Engineer: What surface does this nanobody cover on the PadR family transcriptional regulator from Polymorphobacter multimanifer?

The target sequence is MRSRKPSPQTVRVLAALLARAADWRYGYELTKEIGLPSGTLYPVLMRLADQGLLDAEWRASDRPGAPPRHAYRLSRTGVAFALASVDAAAATNTLPGATLA

The starting nanobody is QVQLVESGGGLVQAGGSLRLSCAASGSISSINPMGWYRQAPGKQRELVAAINSNGLATYADSVKGRFTLSRDNAKNTVYLQMNSLKPEDTAVYYCNVLPKDDYWGQGTQVTVSS

Folding the sequences together gives this model.
């Protein structure tokens, strides 16, 4: 119930995660892909994780000696929520730049 | 309280096809998304495909264009049509009613020989 009506920015984040739902994603990659600044994206990711909609893992950096980074993917609850949210937004045509005609 | 019956697995040659089915019963709503995960030996369980009650689906990149997930809401049943099968598709396939965490049936084995 806490997240039944996500903001357009949140729907954009969910759609990006849903497009590659099998992959672990880093926040810095998502900022570039979605076009949201880190000051906007990370609070959305943290809120989604707090709601149980994301899995978050400390993962070793792909560079030797670099610190670990959080990687994210949709949990099973998150996949269900993302499917519903993206579907609802597409039906109302409220997704930014998402005109399917 | 949710029961899942997976079927349709088997042994098939590379390039072949299989159709998996999963009927869900018990304390579920027809609005719950349903999907398939798979696990090969020594690998993590991964999402293959999931579909909501309106027919919106997501697929793992590795199966896009080869697998099609469809759903019969009245029967709470999903079907995974798997075409152009490859040896790397070899795994146990588990049906899941999302978001039900941690309930995994015994699954159905898919083995693709070269």
């Amino acid at each position: 119930m806490r997240s039944r009506k996500p903001s357009p920015q949140t729907v954009r984040v969910l759609a990006a995660l849903l497009a590659r739902a099998a992959d672990w994603r880093y926040g810095y990659e998502l900022t570039k892909e979605i076009g949201l600044p880190s000051g906007t994206l990370y609070p959305v990711l943290m809120r989604l994780a707090d709601q149980g909609l994301l899995d978050a893992e400390w993962r070793a950096s792909d560079r030797p000696g670099a610190p670990p980074r959080h990687a994210y993917r949709l949990s099973r609850t998150g996949v269900a929520f993302a499917l519903a949210s993206v579907d609802a937004a597409a039906a109302t045509n409220t997704l930014p730049g998402a005109t399917l005609a | 309280q949710v029961q899942l019956v997976e079927s349709g697995g088997g042994l098939v040659q590379a390039g072949g096809s299989l159709r998996l089915s999963c009927a869900a019963s018990g304390s579920i709503s027809s609005i719950n998304p349903m999907g398939w995960y798979r696990q090969a030996p020594g690998k993590q369980r991964e999402l293959v495909a999931a579909i909501n009650s309106n027919g919106l689906a997501t697929y793992a990149d590795s199966v896009k264009g080869r697998f099609t997930l469809s759903r019969d809401n009245a029967k709470n049943t999903v079907y995974l049509q798997m075409n152009s099968l490859k040896p790397e598709d070899t795994a146990v396939y588990y049906c899941n009613v999302l978001p039900k965490d941690d309930y995994w049936g015994q699954g159905t084995q898919v083995t693709v020989s070269s």

Analyst: Mainly the target helix running from R76 to D87, plus the stretch around L18 and A21. The binder's CDR3 and framework surround R76, while CDR2 covers L83 and D87. Numbering is sequential along each chain, not an antibody scheme. All structures and binding changes here are computed, not measured.

Engineer: The starting design is our reference. Would N52E/T58S/L98F count as affinity-maturing?

Analyst: No, predicted affinity erodes sharply. In the reference, N52 hydrogen-bonds to the target's D87, T58 to its L18 backbone, and L98 rests against its R76 and V79. The variant has no reliable pose. Glutamate could repel D87, but no edit can be singled out.

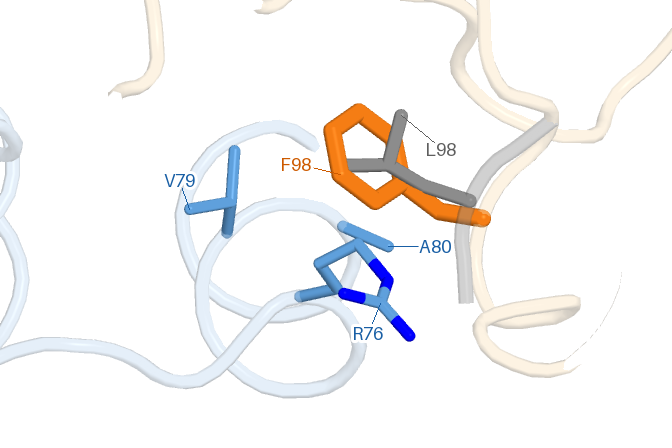
L98F laid onto the reference pose near R76, V79 and A80, with the old side chain gray, the new orange and target residues blue. Here and below, any dashes link polar atoms that lie close in one sampled model; only those that persist from model to model count as bonds in the text.

Engineer: Does the L56F variant hold the target more tightly?

Analyst: Seemingly not; its modelled grip loosens greatly. L56 in CDR2 lies against the target's L83, V86 and D87. The variant's placement is uncertain, but a rigid ring may fit poorly among this reference's side chains.

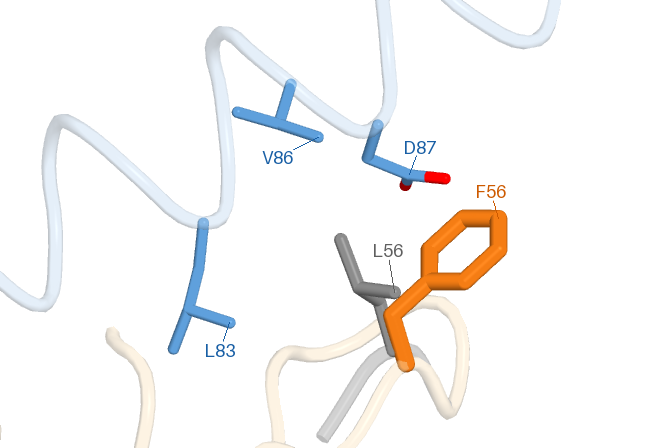
L56F on the reference pose, beside target L83, V86 and D87.

Engineer: What is your estimate for N54L/L56F/D101A: stronger, weaker or preserved binding?

Analyst: Much weaker, by this estimate. The edits remove N54's hydrogen bond to target D87 and D101's salt bridge to target R76, and no dependable pose emerges. L56F alone already fares badly, so the cost of those polar losses is unknown.

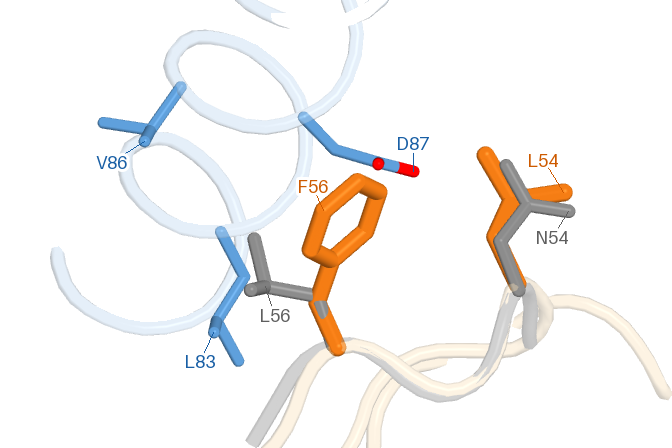
L56F and N54L on the reference pose, near target L83, V86 and D87.

Engineer: Is binding preserved with D101Y?

Analyst: No, it is predicted to fall. D101 in CDR3 pairs with the target's R76. Where tyrosine would sit is unclear, but it lacks the negative charge that presumably suits that arginine.

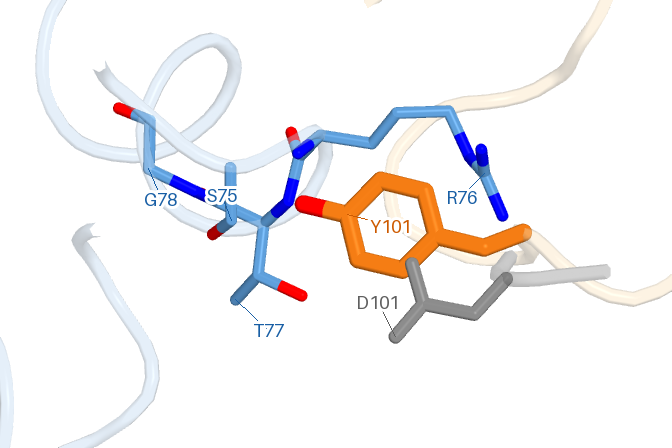
D101Y on the reference pose, near target S75, R76, T77 and G78.

Engineer: Does N52D/N54Q/L98A give the target a stronger partner than the reference?

Analyst: No, a far weaker one in the prediction, with no settled pose. Aspartate puts like charge near target D87, glutamine lengthens another hydrogen-bond donor to it, and alanine offers less to target R76 and V79. Any of these could contribute.

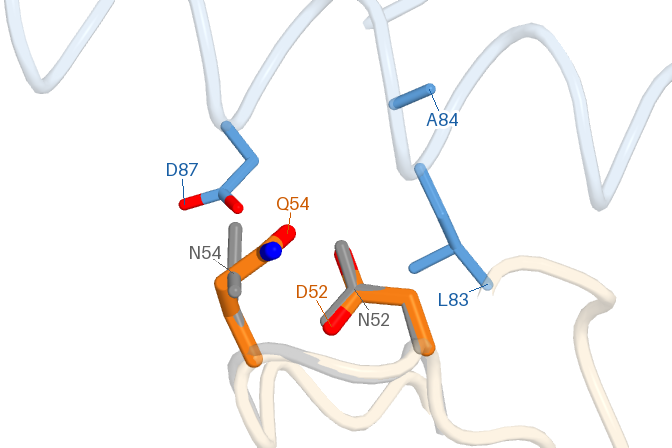
N52D and N54Q on the reference pose, near target L83, A84 and D87.

Engineer: Does N52L strengthen binding?

Analyst: No, computed binding gets much weaker. N52 both touches the target's L83 and hydrogen-bonds to its D87. Leucine is similar in size but cannot make that bond, which probably matters, though the variant yields no trustworthy pose.

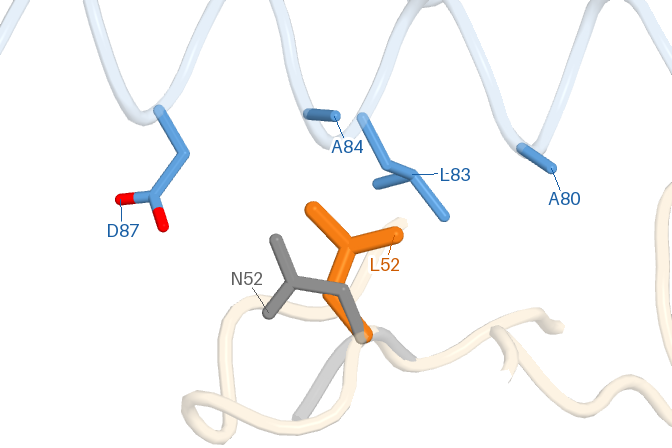
N52L on the reference pose, among target A80, L83, A84 and D87.

Engineer: Would A57M mature affinity?

Analyst: No, it erodes predicted affinity. A57 in CDR2 only grazes the target's L83, and the variant cannot be placed confidently. A long side chain might disturb the loop, but the contacts don't establish that.

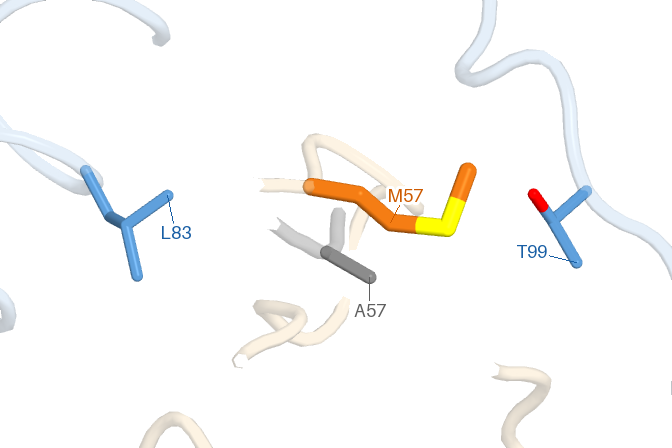
A57M near the target's L83 and T99.

Engineer: Does the I51M/L98V/D101E variant hold on more tightly?

Analyst: Seemingly not; its modelled grip stays similar. Position 51 still skims target L83, V98 shifts from R76 and V79 to A80, and E101 hardly reaches R76. The binder's D61 gains a salt bridge to target R20, while its N52 and P99 lose their packing on L83 and T77. These changes may offset each other, and the reference stays.

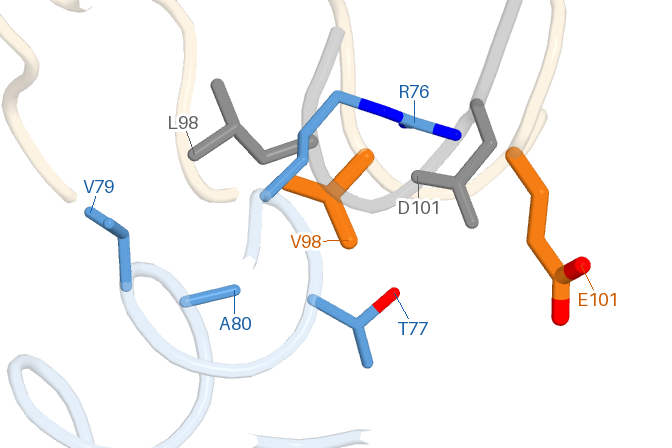
L98V and D101E near target R76, T77, V79 and A80.

Engineer: Does P33S strengthen, weaken or preserve binding?

Analyst: It strengthens binding, by this estimate, and becomes the reference. Serine in CDR1 sits against the target's A80, as proline did, and framework D61 gains a salt bridge to target R20. Freeing the backbone from proline's ring may let the binder settle differently.

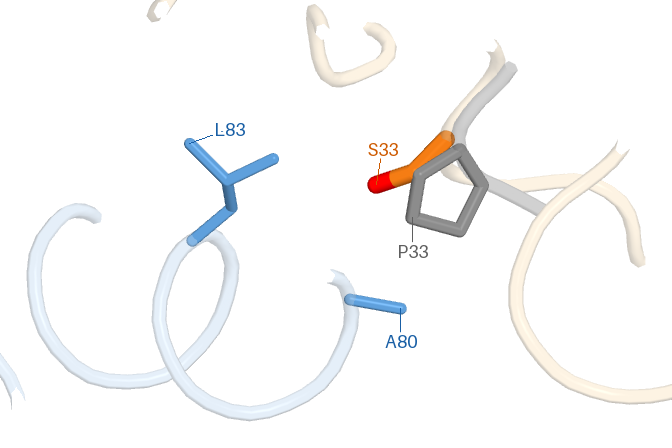
P33S beside target A80 and L83.

Engineer: Is binding preserved when D101Q is added?

Analyst: No, it is predicted to drop steeply, leaving no reliable pose. D101 only brushes target R76 in this reference, but charge acts at a distance. Since glutamate is tolerated alongside other edits, while tyrosine and glutamine are not, negative charge seems useful here.

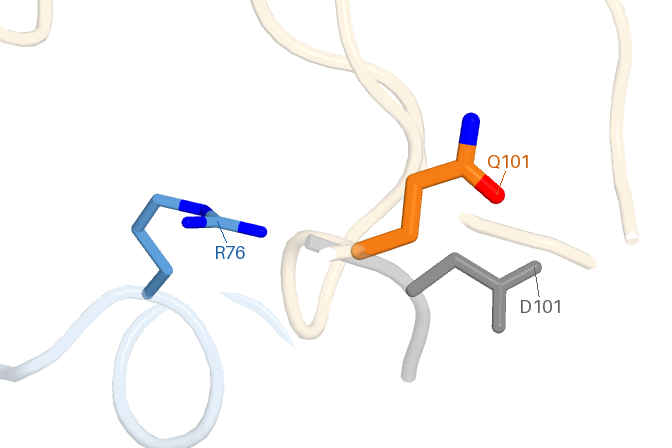
D101Q on the reference pose, near target R76.

Engineer: Does K100P make a stronger partner?

Analyst: Yes, a far stronger one in the prediction, so it joins the reference. Neither residue keeps a steady target contact in this comparison, though the binder's P99 now meets target R76 as L98 leaves it. Proline may stiffen CDR3, and removing a positive charge near R76 may help; the contacts alone don't explain so large a gain.

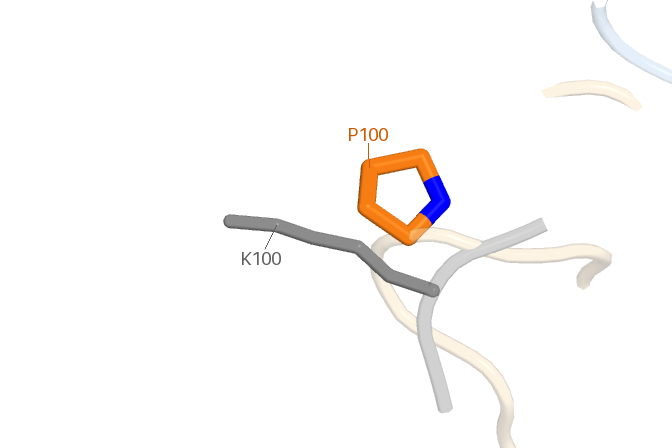
K100P, with no target residue close enough to draw.

Engineer: Does I51R/Y59F/N96F strengthen binding?

Analyst: No, computed binding gets far weaker, and the pose is unresolved. The binder's I51, Y59 and N96 make only glancing contact with target L83, A19 and R76, respectively. Arginine at the usually inward-facing position 51, or a ring near R76, could be disruptive, but neither is isolated.

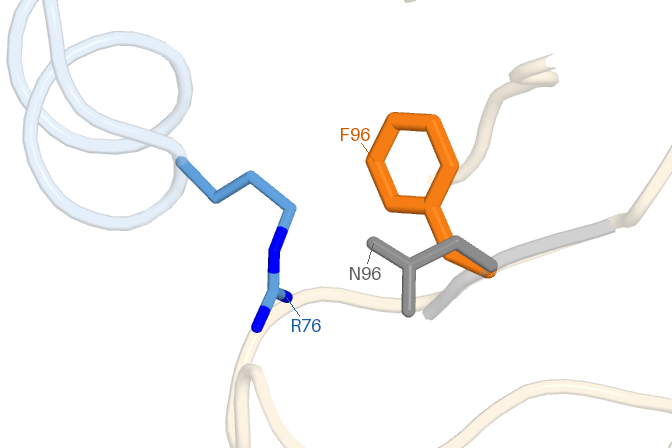
N96F on the reference pose, near target R76.

Engineer: Would L56F/T58A/P99T be affinity-maturing?

Analyst: Yes, predicted affinity improves, and all three enter the reference. F56 keeps the target's L83, V86 and D87 but loses its L100. A58 still touches target L18 without the hydrogen bond. T99 trades packing on target R76 and T77 for a backbone hydrogen bond to R76. The framework gains too: Q44 hydrogen-bonds to target W24, E46 meets A22, and L47 meets V79.

L56F alone does badly on the starting design, so its effect apparently depends on context. The smaller A58 may make room, but no single edit can take the credit.

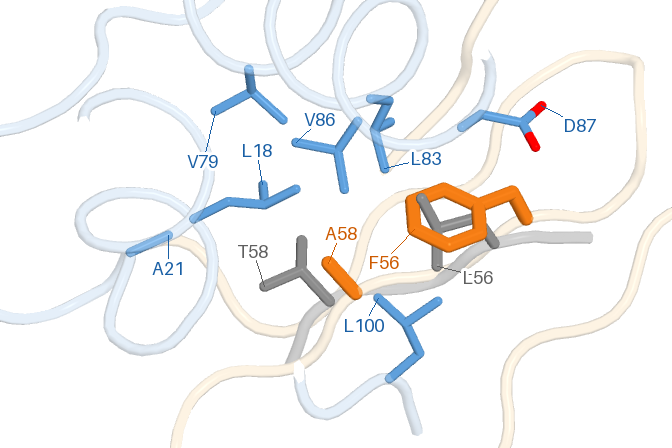
L56F and T58A near target L18, A21, V79, L83, V86, D87 and L100.

Engineer: Does N52L tighten the grip of this reference?

Analyst: Seemingly not; the modelled grip loosens greatly, again without a dependable pose. N52 still touches target L83 and bonds to D87. The same loss in two backgrounds suggests that its polar amide matters.

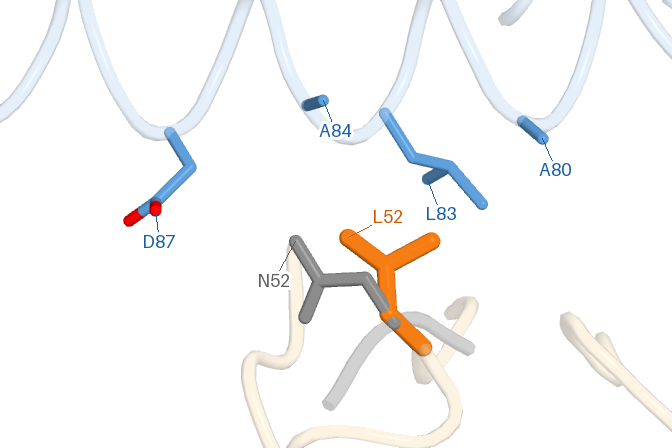
N52L among target A80, L83, A84 and D87.

Engineer: What is your estimate for A57T?

Analyst: It preserves binding, by this estimate, and is not carried forward. Threonine grazes the target's L83 just as alanine does. Given methionine's earlier loss, this position may prefer small side chains.

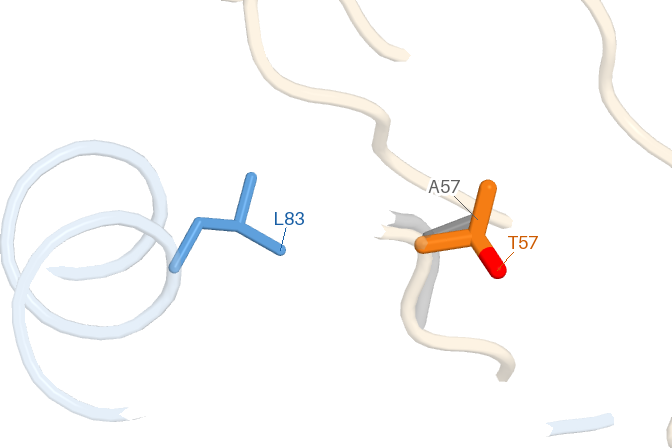
A57T beside target L83.

Engineer: Is binding preserved with I28V?

Analyst: Yes, essentially preserved in the prediction. Neither side chain at this CDR1 position makes lasting contact with the target, so trimming it probably matters little. The reference keeps I28.

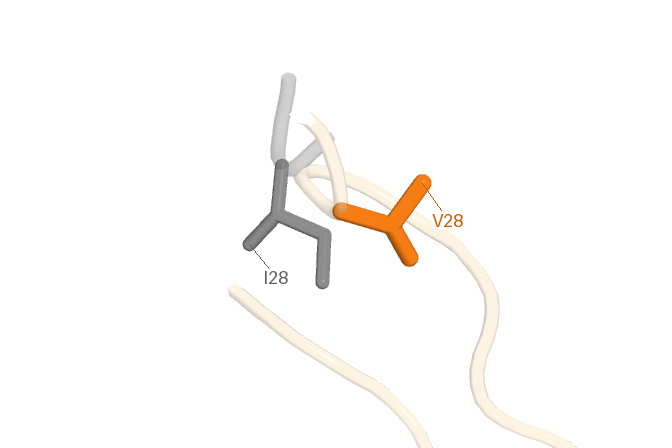
I28V, with no target residue within drawing range.

Engineer: Which design comes out best overall?

Analyst: The one carrying P33S/L56F/T58A/P99T/K100P. It has a confidently modelled interface and is predicted to bind far better than the start.

Its sequence is QVQLVESGGGLVQAGGSLRLSCAASGSISSINSMGWYRQAPGKQRELVAAINSNGFAAYADSVKGRFTLSRDNAKNTVYLQMNSLKPEDTAVYYCNVLTPDDYWGQGTQVTVSS

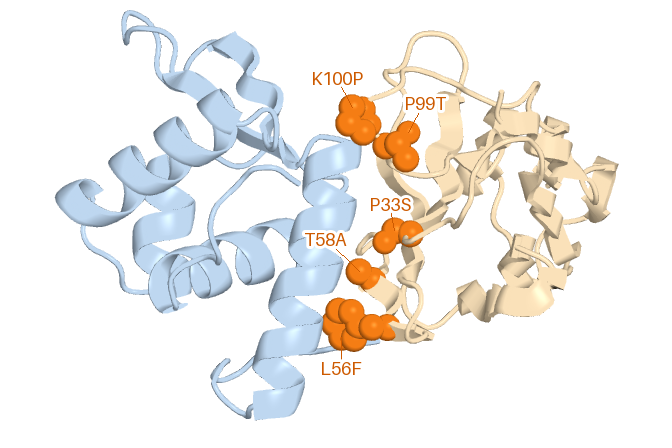
The final complex, target pale blue and binder pale orange, with side chains that differ from the start as orange spheres.

Engineer: What does this target want from a binder?

Analyst: The predictions favor polar partners for two charged target residues. D87 takes hydrogen bonds from the binder's N52 and N54. R76 takes a salt bridge from D102 and hydrogen bonds from N96 and the backbones of T99 and D101, with Y37 and W104 packed alongside.

Between them, the target's V79 and L83 suit hydrophobic partners such as L47, L98 and F56, the last favored only alongside other changes, including A58 and T99. Elsewhere in the binder, the predictions favor serine at 33, against target A80, and proline at 100, which ends up against target T77.

They argue against leucine at 52, losing the acid at 101, and a long side chain at 57. Acids facing D87 also look risky, although they appear only in combined edits.